Researcher: The target is a lipocalin-like domain-containing protein from Allomuricauda, possibly just one domain of it: MKKISWALALLIMVTFAACSSDDGPASQNRNMKYELTGNYSGEITVIYSDEGGNQQIAETSSLPWSKSVTIDGDVPVVVLGVGNSVTNPGNEGETTVLKIYSGKRVVEESSVTAISDGYMNFSITYEFD

The binder is a nanobody, numbered sequentially along its chain, which starts as: QVQLQESGGGLVQAGGSLRLTCALSERTDSFNSLGWFRQPPGKEREFVASLRWSDGSTHYTDSVKGRFTISRDNAENTLYLQMNSLKTEDTAVYYCAAQRVSFGLRGRVQLYWGQGTQVTVSS

Structure prediction before any mutation:
């Protein structure tokens, strides 16, 4: 039965062309989500990159908080930052967890713990490519 | 360097009025939010009132609602706190505060504080 050998040779040619020559994706999912979690009890000033890479401000007194943004292809970096508001600061020892998602994958994650007067000031960044 | 300087404190009888002034080294519209805090004797500093640049909204702690009014004069780089119907429990050092958001490779939220002005309300 010599016919099966041809099919295997062709499959090898196809798998060679489809082999993962690029294990790291050069293109990244630009459907991003910024997410805040934790127990910070005050109003949070949030800084985030919009679709054009311009930084915007949001205010939230409720965790979790999230924002989904599709980032334009020419934007090289996004920022997610938090700070306490002068309106309703939280308490020392309370935490805010910052995450950036690319699609469903967490690509950046960190946290900040508020100090005296509920002070916090912290940011994370994600660089495409 | 951002500088905040309070004035207008003093001794006043209960039921009286005072107007606090905060001189800023920059226009008031260069800050995301401006506010007043106070530290009563033997207590932690507490929020009194705030003004948000983005929508002009104001916020007050419950004990001062209807008696205190926060306002600004952007041309004079000045924040005000009008305090009417003063009570002995309003006795405190009053601080102005400013919140700046700086954009860039790392976003930053920065707070600036004045040095405080004493308000004493006698019965």
């Amino acid at each position: 039965m010599k016919k099966i050998s041809w099919a295997l040779a062709l499959l090898i040619m196809v798998t060679f062309a489809a082999c993962s020559s690029d294990d790291g994706p050069a293109s990244q999912n630009r459907n991003m989500k910024y997410e805040l979690t934790g127990n910070y009890s005050g109003e949070i000033t949030v800084i985030y990159s919009d679709e054009g890479g311009n930084q915007q401000i949001a205010e939230t007194s409720s965790l979790p908080w999230s924002k989904s943004v599709t980032i334009d292809g020419d934007v090289p970096v996004v920022v997610l930052g938090v700070g306490n508001s002068v309106t309703n600061p939280g308490n020392e020892g309370e935490t805010t967890v910052l995450k950036i998602y690319s699609g469903k994958r967490v690509v950046e994650e960190s946290s900040v713990t508020a100090i005296s007067d509920g002070y916090m000031n912290f940011s994370i960044t994600y660089e495409f490519d | 360097q951002v500088q905040l300087q309070e004035s207008g404190g003093g001794l006043v009888q209960a039921g009286g009025s005072l107007r606090l002034t905060c001189a800023l080294s920059e226009r008031t519209d260069s800050f995301n939010s401006l506010g007043w805090f106070r530290q009563p004797p033997g207590k932690e500093r507490e929020f009194v009132a705030s003004l948000r640049w983005s929508d002009g909204s104001t916020h007050y702690t419950d004990s001062v609602k209807g008696r205190f009014t926060i306002s600004r004069d952007n041309a004079e780089n000045t924040l005000y706190l009008q305090m009417n119907s003063l009570k002995t429990e309003d006795t405190a050092v009053y601080y102005c505060a400013a919140q700046r958001v700086s954009f860039g490779l790392r976003g930053r939220v920065q707070l600036y504080w004045g040095q405080g002005t004493q308000v004493t309300v006698s019965s």

Where does it sit?

Modeller: On a face of the target's strands that includes T45, I47, Q55, I57 and E59, and on neighbouring loops around V86, T87 and D117. CDR3 covers the strands, while CDR2 and the framework meet the loops. Every structure and effect here comes from a computed prediction of the interface, not from measurement. Each variant is compared with the reference, the best design so far.

Researcher: Gain, loss or no change from N32S with Q99E?

Modeller: A large predicted loss, with no reliable pose. In the reference, N32 in CDR1 hydrogen-bonds to the target's E59, and Q99 in CDR3 to its T45 and N84 backbone. Serine may fall short, and glutamate cannot donate hydrogen bonds as glutamine does.

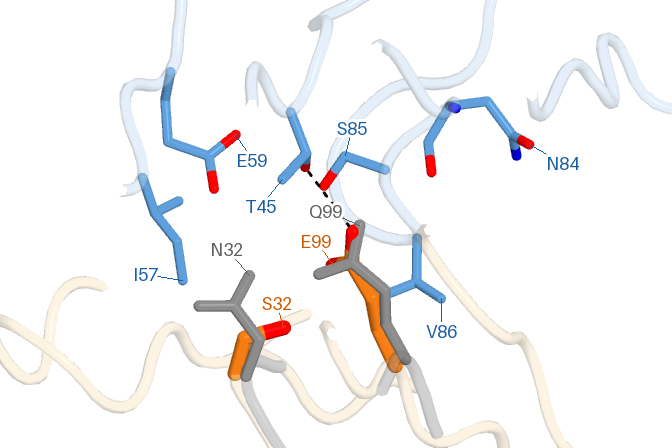
Q99E and N32S near the target's T45, E59 and N84, with old side chains gray, new ones orange and target residues blue. Each close-up shows one of several predicted models, with close polar atoms joined by dashes; the text goes by what most predictions agree on, which may be fewer bonds.

Researcher: Would G104A with L105S be a gain or a loss?

Modeller: A large predicted loss, again without a dependable pose. The backbone of G104 in CDR3 bonds to the target's Q55, and L105 grazes its V77. Alanine may restrict the loop's shape, while serine removes a hydrophobic side chain.

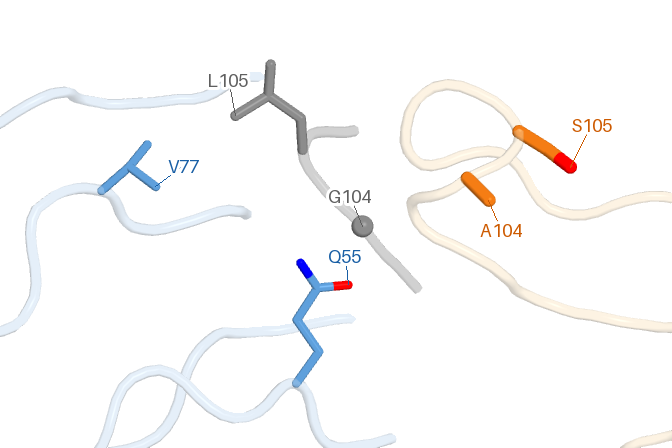
G104A and L105S, overlaid on the reference pose, by the target's Q55 and V77.

Researcher: Tell me whether F103G with V109I affects binding.

Modeller: It seems to: predicted binding weakens sharply, and the placement becomes uncertain. F103 lies against the target's I47, Q55 and I57, and V109 against its T45, I47 and G83. Isoleucine adds just one carbon, so losing the ring is the likelier cause.

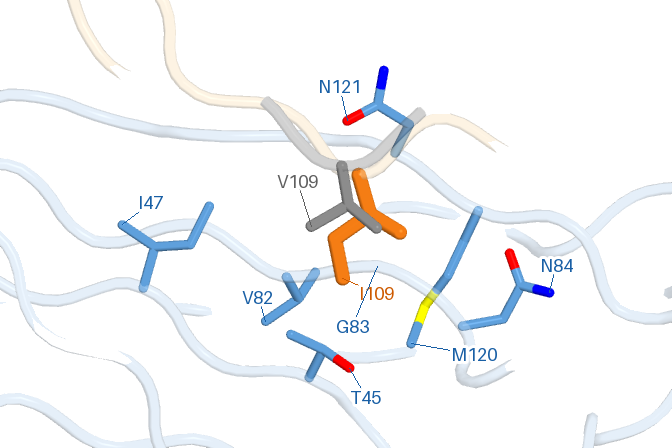
V109I, overlaid on the reference pose, near the target's T45, I47 and G83.

Researcher: Briefly, how do G35R and S50R change binding?

Modeller: They erode predicted binding severely, leaving no trustworthy pose. G35 in CDR1 skims the target's V86, and S50 in CDR2 hydrogen-bonds to its T87. Arginines may not fit so close to that loop.

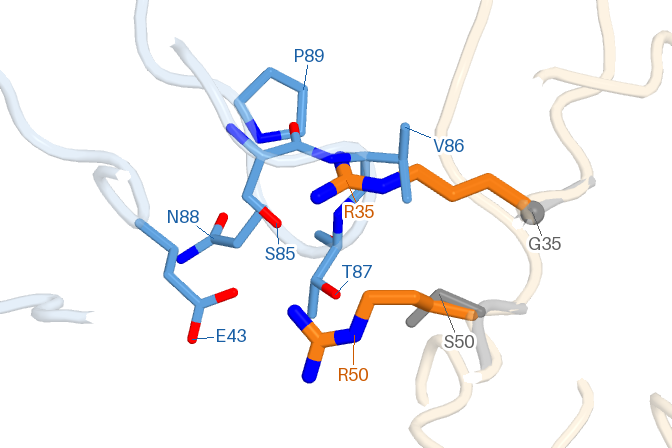
G35R and S50R, overlaid on the reference pose, by the target's V86 and T87.

Researcher: Is the interaction likely to be reinforced by N32Y with S50D?

Modeller: No, it is likely much undermined, and no convincing pose emerges. Both original residues hydrogen-bond to the target, at E59 and T87 respectively. Aspartate may bury a charge against T87, though this pair alone cannot assign blame.

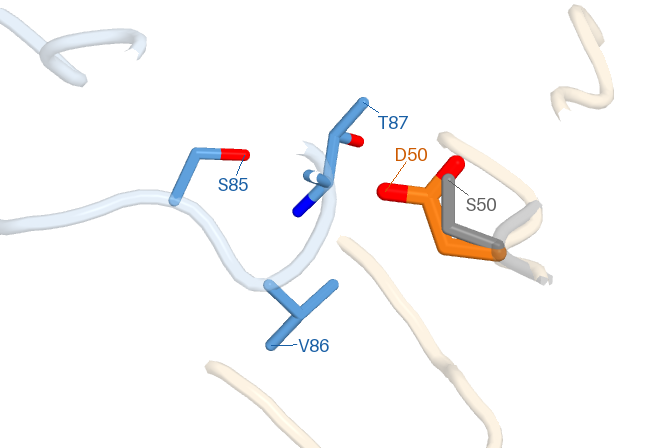
S50D, overlaid on the reference pose, beside the target's S85, V86 and T87.

Researcher: Gain, loss or no change from S50R with V101M?

Modeller: A large predicted loss, with the pose unresolved. V101 in CDR3 rests on the target's I47 and I57, where methionine might fit poorly. But every variant replacing S50 fares badly, suggesting that T87 prefers a small, neutral partner.

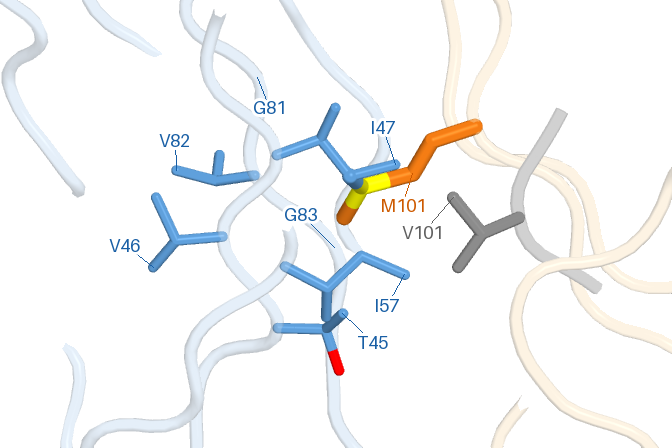
V101M near the target's T45, I47 and I57.

Researcher: Would N32Y with G107S be a gain or a loss?

Modeller: A predicted gain, and this becomes the reference. Y32 keeps the hydrogen bond to the target's E59 and adds packing against I57 and E59. In CDR3, G107 only brushes the target, whereas S107 packs against I47, hydrogen-bonds to Q55 and makes a backbone bond to S123. Either mutation could contribute, and S50D now looks the likelier culprit in the earlier N32Y variant.

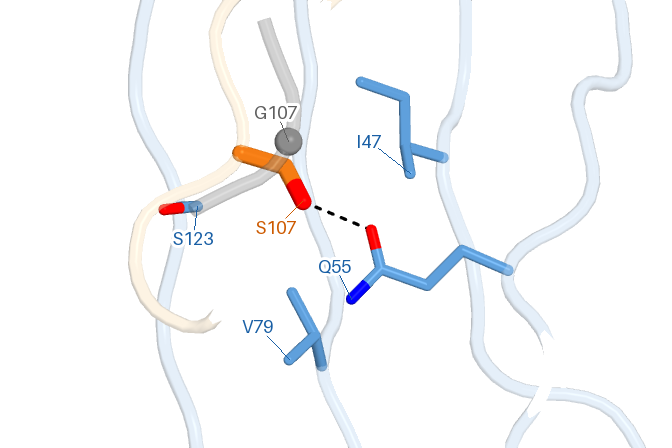
G107S among the target's I47, Q55, V79 and S123.

Researcher: Tell me whether Y32H with R52N affects binding.

Modeller: It seems to: predicted binding weakens greatly. H32 still touches the target's I57 but loses E59. In CDR2, R52 gives up a salt bridge to the target's E43 and packing on E59, while N52 bonds to T87. Losing both contacts with E59 may be the cost.

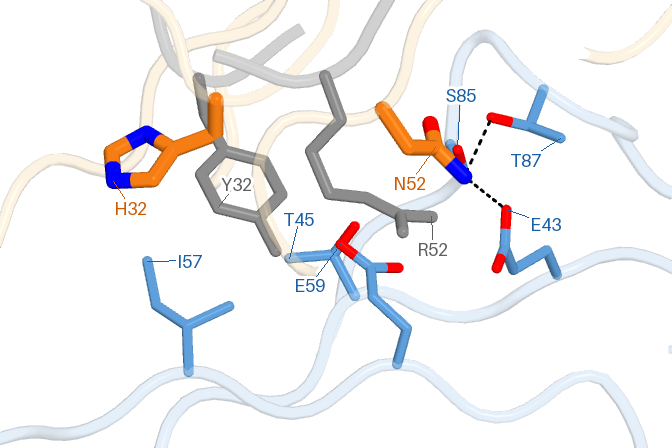
Y32H and R52N near the target's E43, I57, E59 and T87.

Researcher: Briefly, how do R108K and L111F change binding?

Modeller: They leave predicted binding about as is, so neither is kept. Either residue at 108 scarcely reaches the target. F111 extends leucine's contact with the target's Y119 to N84 and V86, and the binder's S33 and W113 pick up V86 and D117. These extra contacts bring no evident benefit.

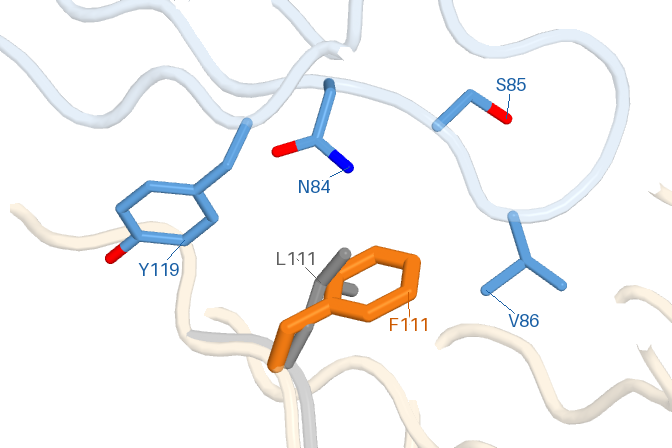
L111F beside the target's N84, V86 and Y119.

Researcher: Is the interaction likely to be reinforced by S33A, R52Y, V109I and L111F together?

Modeller: Yes, likely reinforced, and all four enter the reference. A33, F111 and the unchanged Q99 now pack against the target's V86. I109 keeps its backbone bond to the target's N121 and adds I47 and V82 to its packing. Y52 trades the E43 salt bridge for hydrogen bonds to S85 and T87, so that bridge appears dispensable. Snugger hydrophobic packing may help, but no mutation is isolated.

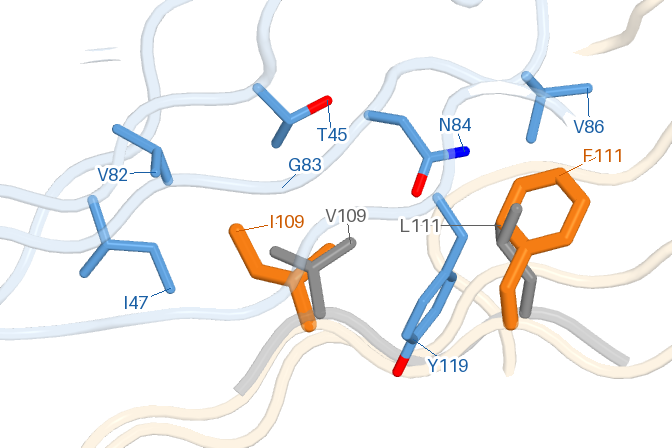
V109I and L111F by the target's I47, V82, V86 and Y119.

Researcher: Gain, loss or no change from L34M with R106P?

Modeller: A predicted gain, and both are carried forward. Before and after, position 34 only grazes the target's V86, and 106 its S123, so contacts don't explain it. Proline might stiffen CDR3 in a useful shape.

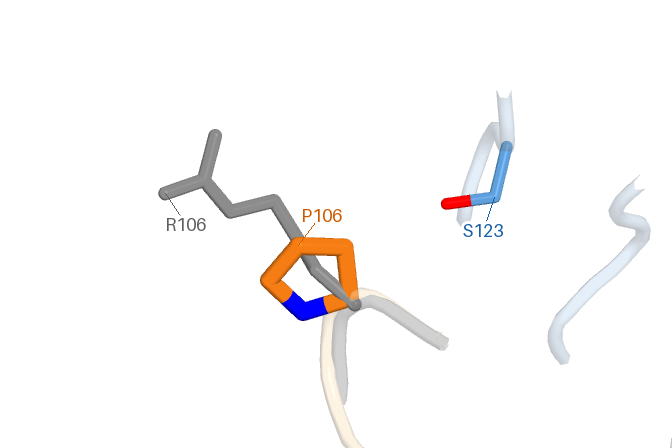
R106P next to the target's S123.

Researcher: Would R108Y with Q110L be a gain or a loss?

Modeller: Neither, by prediction, and the reference stands. Old and new residues at both CDR3 positions hardly meet the target near N121, which may be why their chemistry matters little.

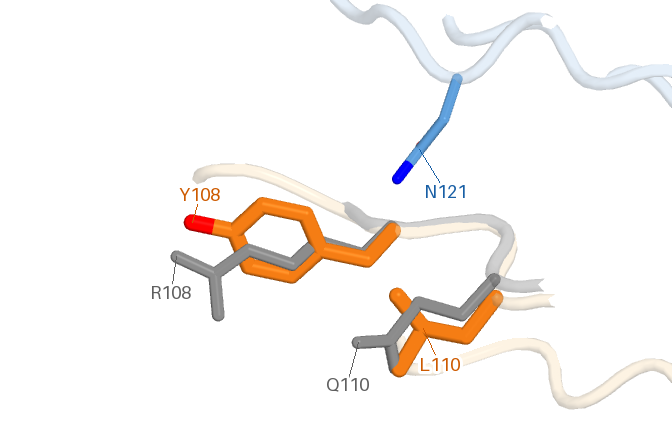
R108Y and Q110L near the target's N121.

Researcher: Tell me whether A33G with Q99E affects binding.

Modeller: It seems to: predicted binding falls steeply, with no reliable pose. Glycine removes the methyl resting on the target's V86, and glutamate puts a charge where Q99 bonds to T45 and the N84 backbone. Both variants containing Q99E fare badly, which casts suspicion on it.

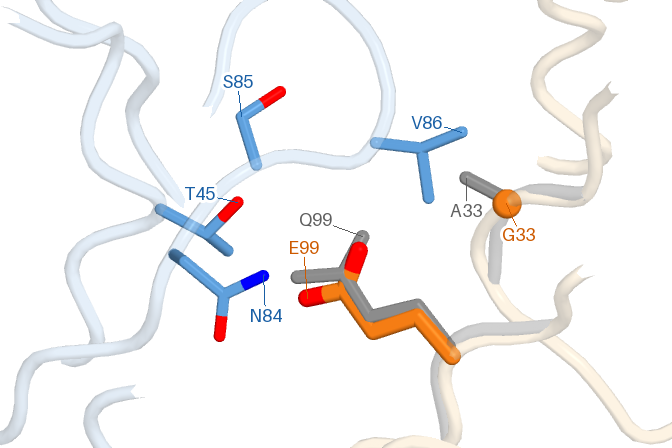
Q99E and A33G, overlaid on the reference pose, by the target's T45, N84 and V86.

Researcher: Briefly, how do A33S, V101I, F103G and F111L change binding?

Modeller: They erode predicted binding heavily. I101 retains valine's contacts, but G103 loses the target's I47 and I57, and neighbouring G104 loses its bond to Q55. S33, L111 and Q99 all cease packing against the target's V86, and W113 leaves D117. Both the strands and the loops seem less well covered.

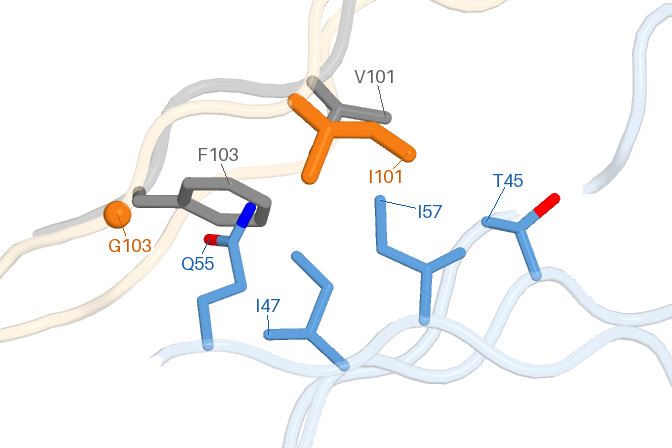
V101I and F103G by the target's I47, Q55 and I57.

Researcher: Is the interaction likely to be reinforced by Y32S with A33S?

Modeller: No, likely much undermined. Y32 spans the target's T45, I57 and E59, whereas S32 makes no lasting contact. S33 still packs against the target's V86, though Q99 shifts its packing from V86 to T45. The missing tyrosine is the likelier cause.

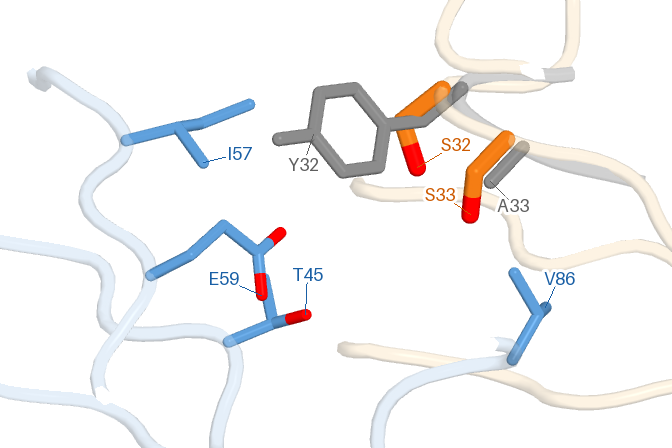
Y32S and A33S near the target's T45, I57, E59 and V86.

Researcher: Which design is best overall?

Modeller: The one carrying N32Y, S33A, L34M, R52Y, R106P, G107S, V109I and L111F. It is predicted to bind far better than the start, with a confidently modelled interface: QVQLQESGGGLVQAGGSLRLTCALSERTDSFYAMGWFRQPPGKEREFVASLYWSDGSTHYTDSVKGRFTISRDNAENTLYLQMNSLKTEDTAVYYCAAQRVSFGLPSRIQFYWGQGTQVTVSS

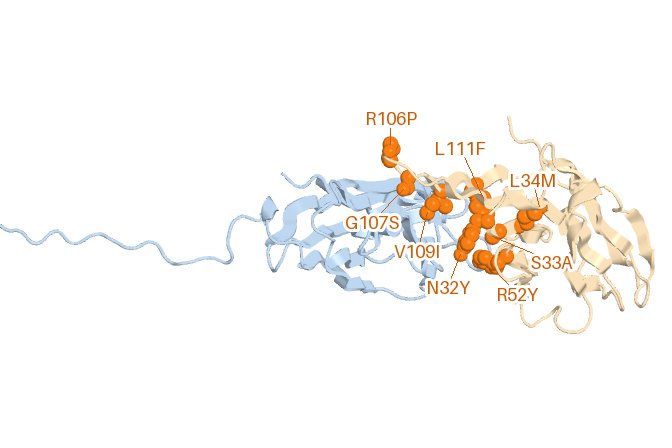
The final complex, with the target pale blue, the binder pale orange and side chains that differ from the start as orange spheres.

Researcher: What does this target want from a binder?

Modeller: The predictions favor hydrophobic cover over the target's I47 and I57, from the binder's V101, F103 and I109, with a tyrosine at 32 reaching E59. Around the target's V86, they favor nonpolar contact from A33, F37, F47 and F111. Neutral hydrogen-bonding partners suit the polar spots: Q99 for the target's T45 and N84, S50 and Y52 for T87, and S107 and the G104 backbone for Q55. The framework's R45 keeps its salt bridge to the target's D117, while binder positions 108 and 110 look tolerant.

They disfavor charge at binder positions 35, 50 and 99, serine at 32, and loss of the ring at 103. Since the mutations come in groups, each preference is an inference.